The target was an HTH LytTR-type domain-containing protein from Larkinella.

Target sequence: MQHQQAGSLQLRGYKVPLSLSDLIWLEGNSNYSLLHRHNAPNLMTAKTLVRWQKMLPEFIRISRGALVNPSHIARLHRISTYQVEITLTDGTVLLVARRRIAEVFKAIKAVN

Starting minibinder: MENFLVIAPNKRLTRAEAIEIFYRFMRRRRGSNARRGLDFFIAVVRRARERNEDLIVPADDFDDDE

This is the structural model for those sequences.
């Protein structure tokens, strides 16, 4: 599958193209990822977040289990030196892994 | 024929049915961590049901790591 930056991806087993703007975030566990979508059912896939990160270079890895679409970040909130939360457009609140805080702030600034 | 399964929230899947779906549609042939994947899948199915949402499980050919 050729990497597609601008709009959609096609999954082999799902004929409807995935709109990248509808992807809110990807929840990873083991070799599996749940794709959270705006106004569409979620997709349960057998791909790791590492694999998804390569396919979605614009998305930001905020923790071992979370890869977020920066277009869906509604709020970035530093509670303390070591506690940073991201609120997504669907209301989901995710904690940024402590070791990733600096790189996440840098990645968010680079998108702007 | 489409290669995906829609799990509707009004279906009361038994644990055995969820396991069967997982092994037919999701299990990587070469993955060694099937138990953790299954537990995640069951939790995801339960969450979708609680939220009254469909869950789509594409029947990918699995990324053949072969």
């Amino acid at each position: 599958m050729q990497h597609q930056q601008a709009g959609s991806l096609q999954l082999r087993g799902y004929k409807v193209p995935l709109s990248l703007s509808d992807l809110i975030w990807l929840e990873g566990n083991s070799n599996y990822s749940l794709l959270h979508r705006h106004n569409a059912p979620n997709l349960m896939t057998a791909k790791t977040l590492v694999r998804w990160q390569k396919m979605l270079p614009e998305f930001i890895r905020i923790s071992r289990g979370a890869l977020v679409n920066p277009s869906h970040i509604a709020r970035l909130h530093r509670i303390s030196t070591y506690q940073v939360e991201i609120t997504l457009t669907d209301g989901t609140v995710l904690l940024v892994a402590r070791r990733r805080i600096a790189e996440v702030f840098k990645a968010i600034k680079a998108v702007n | 024929m489409e290669n995906f399964l829609v799990i509707a929230p009004n279906k009361r899947l038994t644990r055995a049915e969820a396991i069967e779906i997982f092994y037919r549609f999701m299990r990587r042939r070469r993955g060694s961590n099937a138990r953790r994947g299954l537990d995640f899948f069951i939790a995801v199915v339960r969450r979708a049901r609680e939220r009254n949402e469909d869950l789509i499980v594409p029947a990918d050919d699995f990324d053949d790591d072969e």

All structures and outcomes here were computed, and none was measured in an experiment.

The first step was Phe4Pro, in the binder's first strand, where phenylalanine lay against the target's Tyr14. Carrying this replacement, the binder was essentially unchanged in predicted binding, so the starting design remained the incumbent, the best so far. Proline still met Tyr14. Binder Ala59 gained a backbone hydrogen bond with target Gly13, perhaps offsetting contacts lost elsewhere with target Leu43 and Arg51.

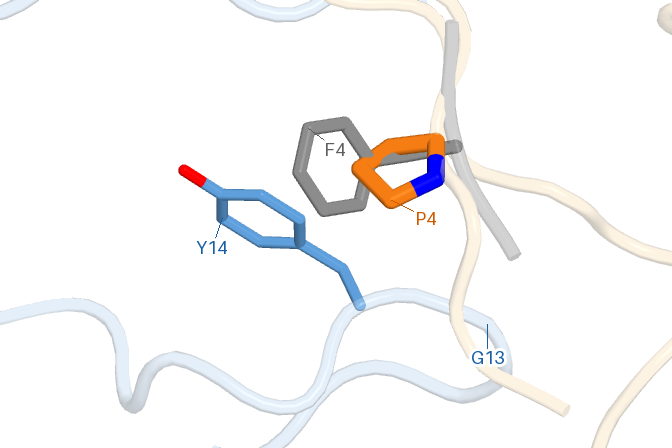
Phe4Pro beside target Gly13 and Tyr14, with the old side chain gray, the new one orange and target residues blue. The close-ups each come from a single predicted structure, whose polar contacts are dashed; only those that persist from model to model count as bonds in the text.

Asp54Pro changed a loop residue that rested on the target's Pro41, just before the binder's second strand. Its computed effect on binding was neutral. Proline kept the same contact, suggesting that the carboxylate had contributed little there.

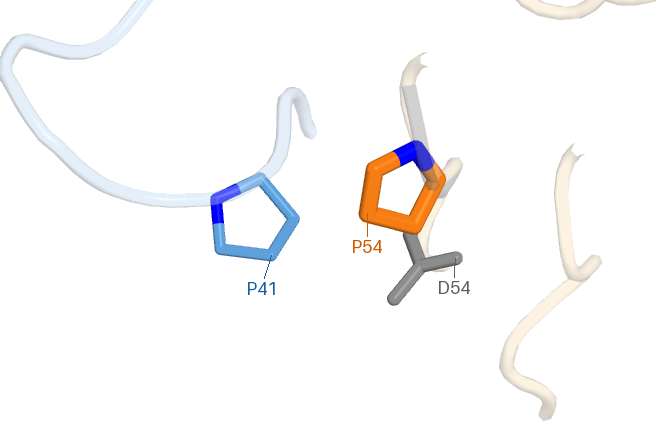
Asp54Pro beside target Pro41.

Phe41Tyr added a hydroxyl to a ring in the second helix that sat on the target's Met44. This variant showed a loss in predicted affinity. Tyrosine still reached Met44, but the binder shifted. Despite some new contacts, its Met26 left target Met44 and Thr45, and its Pro58 left target Tyr14. A polar group may have been hard to accommodate in this greasy patch.

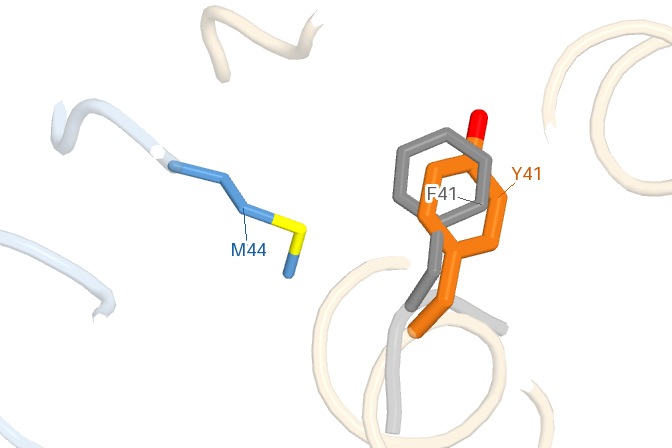
Phe41Tyr beside target Met44.

The next step combined three loop replacements, Asn3Arg, Phe62Met and Asp63Trp. Asn3 had touched target Gly13, Phe62 had touched target Ala46, and Asp63 had formed salt bridges with target Lys47 and Arg51. Built from the incumbent, the variant was predicted to be neither stronger nor weaker. Trp63 settled among the target's Leu9, Leu11, Leu18, Thr45, Lys47 and Trp52, while Met62 met target Leu11 and Tyr14 and made a backbone hydrogen bond with Arg12. Arg3 found no lasting partner. The new hydrophobic burial may only have repaid the lost interactions.

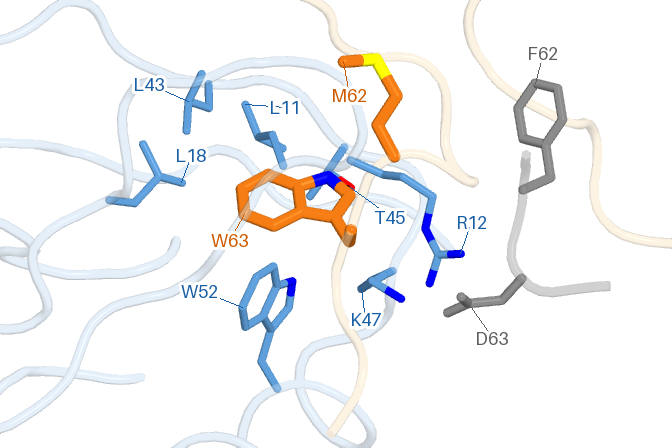
Asp63Trp and Phe62Met with target Leu11, Arg12, Leu18, Leu43, Thr45, Lys47 and Trp52, the old binder overlaid on the new pose.

Phe4Pro then returned with Asn10Asp and Met26Leu. Phe4 had touched target Tyr14, and loop residue Asn10 had no stable contact. Met26, in the first helix, had lain against the target's Tyr32, Met44 and Thr45, with a backbone hydrogen bond to Tyr32. The predictions suggested that the trio left the binder about equally potent. Leucine reproduced those contacts, as a similarly sized hydrophobe might, while Pro4 stayed on Tyr14 and Asp10 remained unengaged.

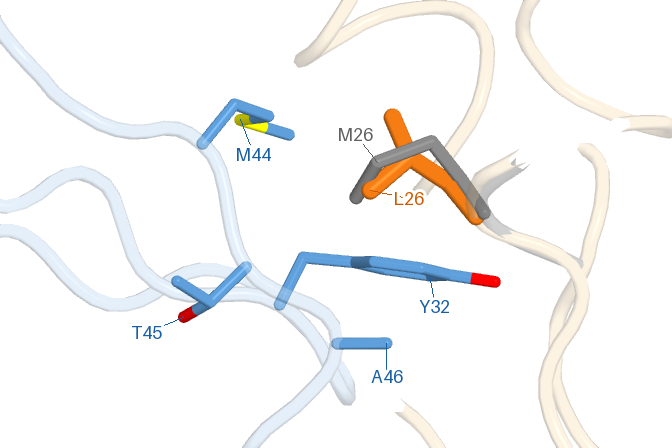
Met26Leu with target Tyr32, Met44, Thr45 and Ala46.

Pro58Val altered the second strand, where proline had contacted the target's Tyr14 and Leu43. With valine there, the binder was improved in predicted binding and became the incumbent. Val58 kept both contacts, reached target Leu11 and Gly13, and used its backbone to hydrogen bond with target Thr45 and the main chain of Met44. Proline lacks an amide hydrogen, so valine probably extended the pairing between the two proteins' strands while supplying a branched, nonpolar side chain well suited to a sheet.

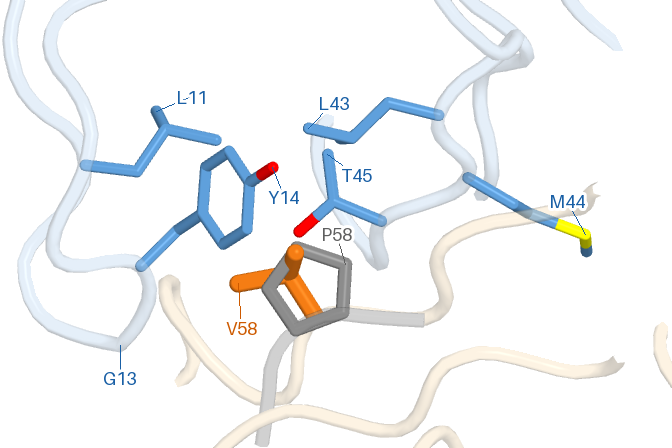
Pro58Val with target Leu11, Gly13, Tyr14, Leu43, Met44 and Thr45.

Asn33Arg lengthened a second-helix residue that had only grazed the target's Ser30. The modelled effect was neutral. Arginine brushed target Ser30 and Asn31, and binder Asp61 picked up target Arg12. Position 33 seemed too peripheral for the added charge to matter alone.

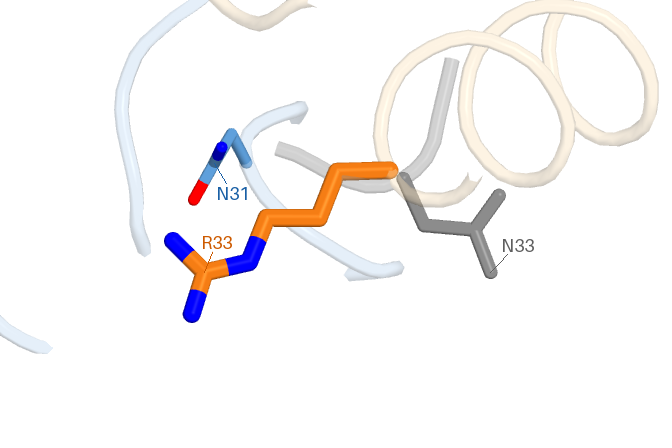
Asn33Arg beside target Asn31.

Met26Trp, Phe40His and Leu55Met came together. On the target, Met26 had covered Tyr32, Met44, Thr45 and Ala46; Phe40, in the second helix, had spanned Glu27, Asn29, Tyr32 and Met44; and Leu55, in the second strand, had leaned on Asn42. The variant suffered a large loss in computed affinity. Trp26 kept its neighbors but lost the hydrogen bond to Tyr32, His40 held only Asn29 and Met44, and Met55 made just glancing contacts. Thinner packing and the missing bond probably both hurt, though no single replacement could be blamed.

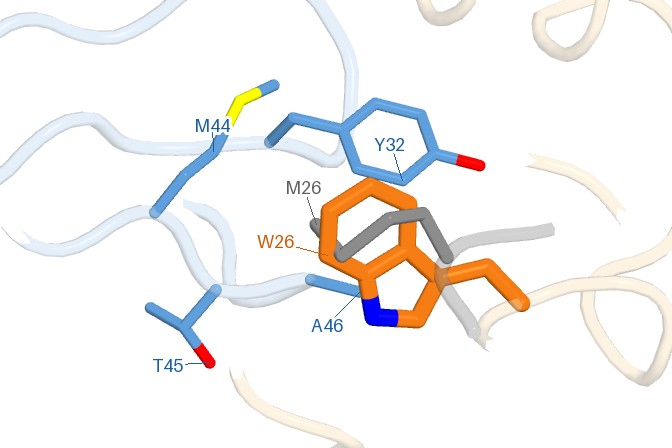
Met26Trp with target Tyr32, Met44, Thr45 and Ala46.

Gly37Met put a side chain where the second helix had just skimmed the target's Tyr32. Set against the incumbent, this variant was the weaker binder in the predictions. Methionine did contact target Ser30, Asn31 and Tyr32, so the contacts alone did not explain the result. Possibly glycine's small size let the helix approach without crowding.

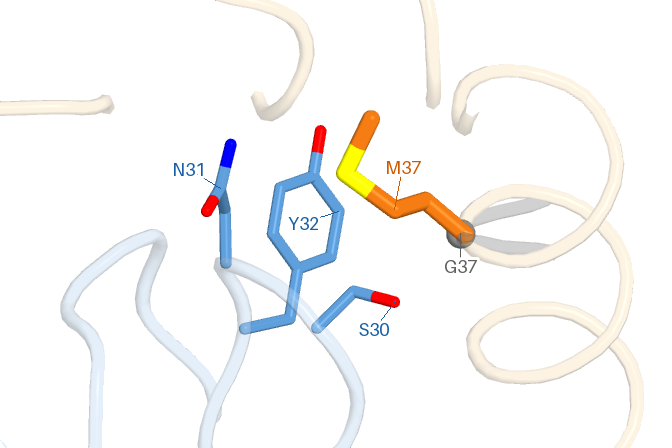
Gly37Met with target Ser30, Asn31 and Tyr32.

Ala34Glu, in the same helix, replaced a residue with no consistent target contact. It appeared to leave predicted potency where it was. Glutamate made only a faint contact with target Tyr32 and probably stayed mostly in solvent.

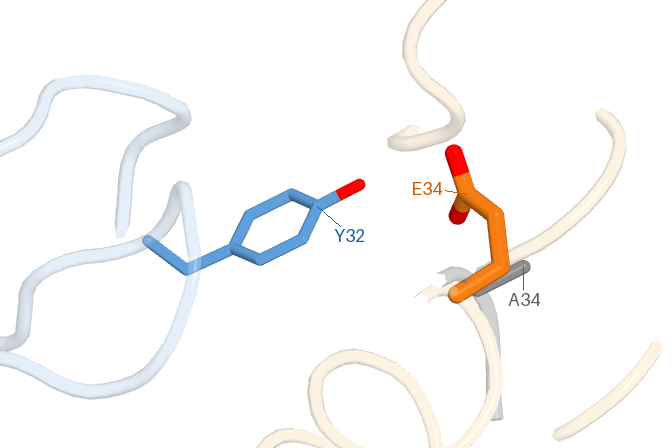
Ala34Glu near target Tyr32.

Another step joined Asn33Lys and Arg36Asn in the second helix with Asp61Trp in the tail. Arg36 had rested on target Ser30, which Asn33 grazed, and Asp61 had hovered by target Thr45, Ala46 and Lys47. Carrying all three, the binder was about unchanged in modelled binding. None of the new side chains engaged firmly. Binder Glu2 gained a salt bridge with target Lys15, and binder Asp60 reached target Thr45 and Ala46, which may have compensated.

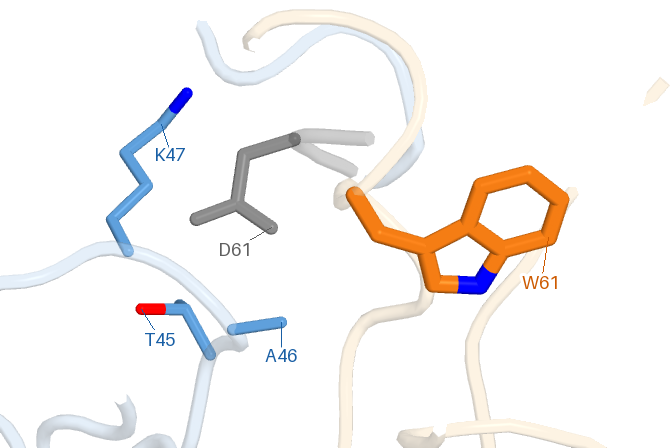
Asp61Trp with target Thr45, Ala46 and Lys47.

Asp64Pro changed a tail residue in marginal contact with the target's Arg51. Its effect on predicted binding was neutral. Proline held no lasting contact, and there had apparently been little to lose.

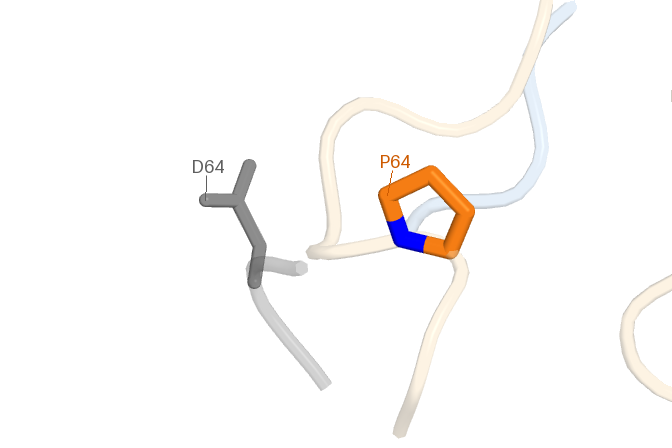
Asp64Pro, with the old binder overlaid on the new pose and no target residue near enough to draw.

Phe4Ile, Arg47His and Val58Ser followed. Phe4 had touched target Tyr14, Arg47 in the second helix had formed a salt bridge with target Glu27, and Val58 had nestled among target Leu11, Gly13, Tyr14 and Leu43. Computed affinity fell sharply for this variant. Ile4 kept Tyr14, His47 traded the salt bridge for contact with target Met44, and Ser58 retained only its backbone bond to Met44. The binder also shifted, pulling its Phe22 and Met26 off target Tyr32. The causes could not be separated, but backbone pairing at position 58 seemed insufficient to hold the original arrangement.

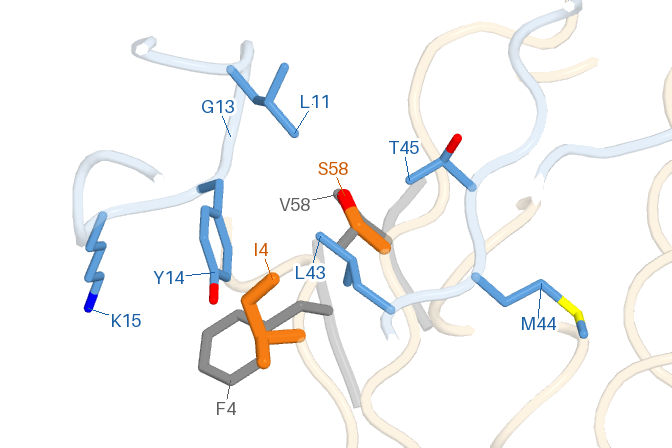
Val58Ser and Phe4Ile with target Leu11, Gly13, Tyr14, Lys15, Leu43, Met44 and Thr45.

Phe40Arg exchanged the ring lying across the target's Glu27, Asn29, Tyr32 and Met44 for a flexible cation. The resulting binder was predicted to be weaker than the incumbent. Arginine kept only Asn29 and formed no salt bridge with Glu27, and binder Met26 lost its hydrogen bond to Tyr32. As with the earlier histidine, a polar residue covered less of this surface, which likely preferred a broad nonpolar ring.

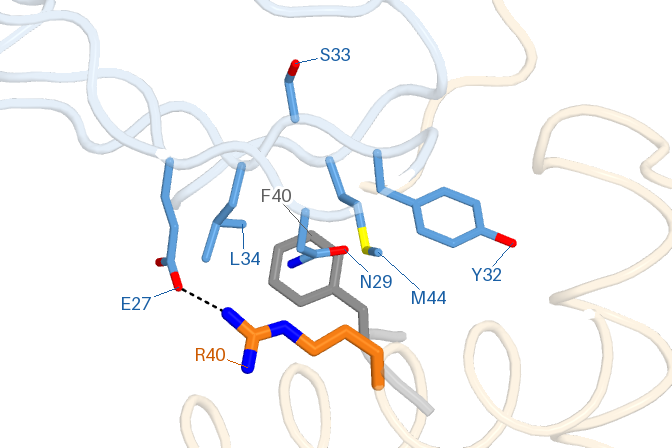
Phe40Arg with target Glu27, Asn29, Tyr32, Ser33, Leu34 and Met44.

Asp64Phe revisited the tail residue that brushed the target's Arg51. By prediction, it left the binder about as potent as the incumbent. Like proline, phenylalanine found no stable partner, consistent with a position outside the main interface.

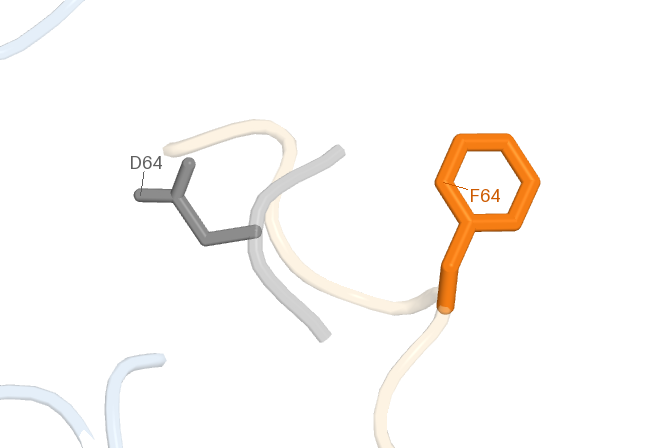
Asp64Phe, with the old binder overlaid on the new pose and no target residue within drawing range.

Met26Leu, Arg28Pro and Asn33Arg were then combined. Met26 had contacted target Tyr32, Met44, Thr45 and Ala46, Arg28 in the loop between the helices had also met Ala46, and Asn33 had grazed target Ser30. Carrying these, the binder was improved in predicted binding and became the incumbent, with Val58 retained. Leu26 kept the hydrogen bond to Tyr32 and all its neighbors except Ala46, while Pro28 and Arg33 only skimmed Tyr32 and Ser30, respectively. These contacts did not explain the gain. Proline may have stiffened the loop, but it was never tried alone, so the credit belonged to the combination.

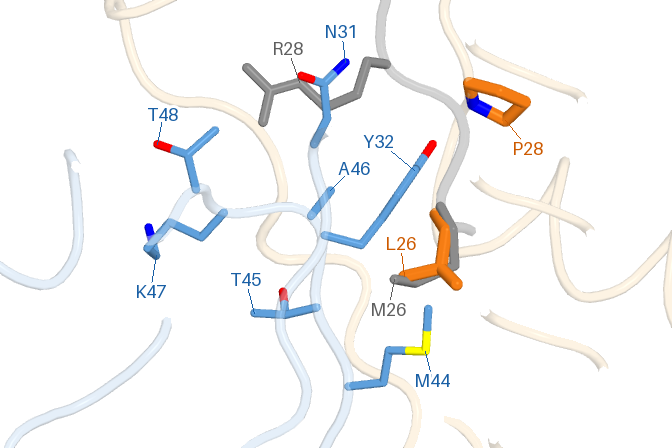
Met26Leu and Arg28Pro with target Asn31, Tyr32, Met44, Thr45, Ala46, Lys47 and Thr48.

Ala8Pro and Arg27Gly, both in loops, came with Tyr23Glu in the first helix. Of the old residues, only Arg27 had even a light contact, with target Tyr32. The computed effect was neutral. None of the new residues engaged the target, which probably explained the tolerance, although binder Leu55 slipped off target Asn42.

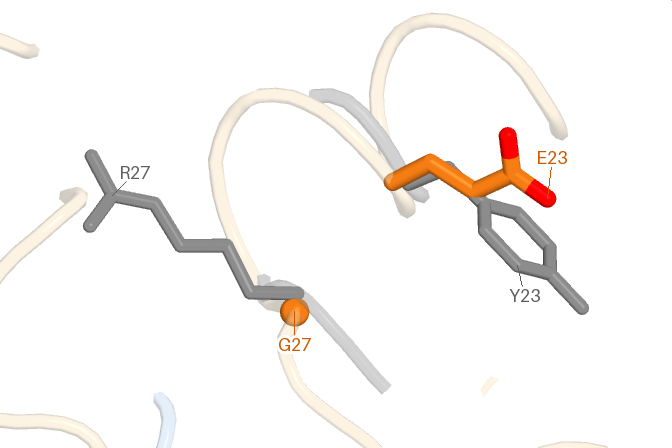
Arg27Gly and Tyr23Glu, with no target residue close enough to show.

Leu26Asn, Phe41Ile and Ile56Leu changed both helices and the second strand. Leu26 had covered target Tyr32, Met44 and Thr45, and Phe41 had touched Met44. Ile56 had contacted target Tyr14, Pro41 and Leu43 while pairing with the backbone of Asn42 and Met44. The variant showed a large loss in predicted affinity. Asn26 abandoned its partners for target Ala46, Ile41 added Tyr32, and Leu56 kept the backbone pairing but lost Pro41. The tail also rearranged. Losing the hydrophobe at position 26 was a plausible cause, though not an isolated one.

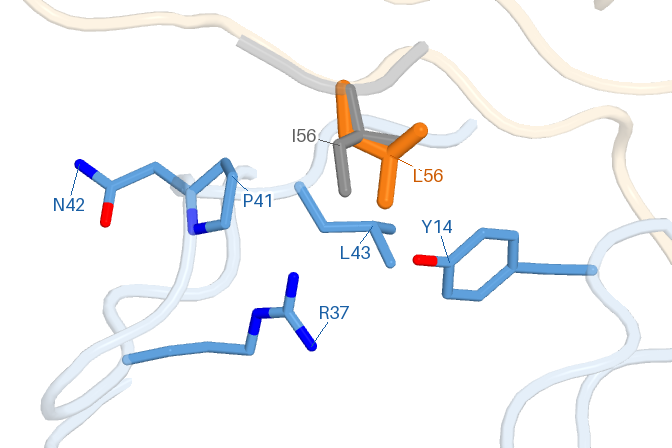
Ile56Leu with target Tyr14, Arg37, Pro41, Asn42 and Leu43.

Asp64Pro was tried again, now on an incumbent whose Asp64 had no regular target contact. This variant was modelled as neither stronger nor weaker. Proline grazed target Arg12, and binder Asp61 took over target Leu11 from binder Asp60, which also lost its hydrogen bond to Arg12. The tail seemed able to swap partners at little cost.

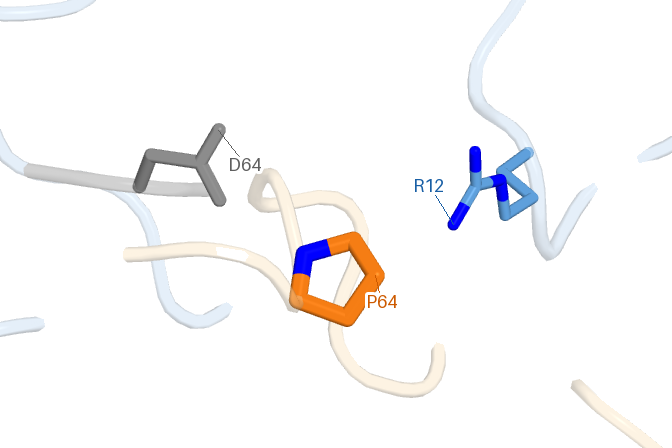
Asp64Pro near target Arg12, the old binder overlaid on the new pose.

The best design overall carried Met26Leu, Arg28Pro, Asn33Arg and Pro58Val. It was predicted to bind far better than the start, with a confidently modelled interface.

Its sequence: MENFLVIAPNKRLTRAEAIEIFYRFLRPRRGSRARRGLDFFIAVVRRARERNEDLIVVADDFDDDE

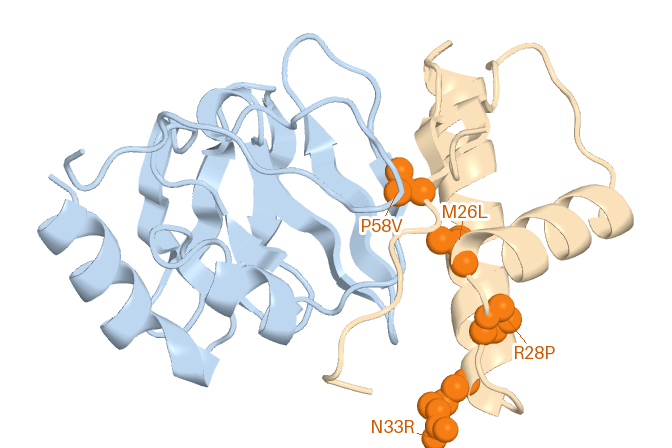
The final complex, with the target pale blue, the binder pale orange and side chains differing from the start as orange spheres.

The predictions favored a binder strand paired with the target's Asn42 to Met44 and carrying branched hydrophobes, Ile56 and Val58, against target Tyr14 and Leu43. Position 58 appeared to need both a free backbone amide and a nonpolar side chain. They also favored a hydrophobic cover over target Tyr32 and Met44, supplied by binder Phe22, Leu26, Phe40, Phe41 and Val44, with leucine or methionine fitting at 26. The best design kept binder Arg47 paired with target Glu27, and Pro28 and Arg33 were favored as a set with Leu26.

The replacements to avoid, by these predictions, were arginine at binder position 40, tyrosine at 41 and methionine in place of Gly37. Tryptophan or asparagine at 26, histidine at 40 or 47, and serine at 58 were also suspect, though seen only in combinations. Changes at position 54 and in the tail from 61 to 64 made little predicted difference, even when they added contacts.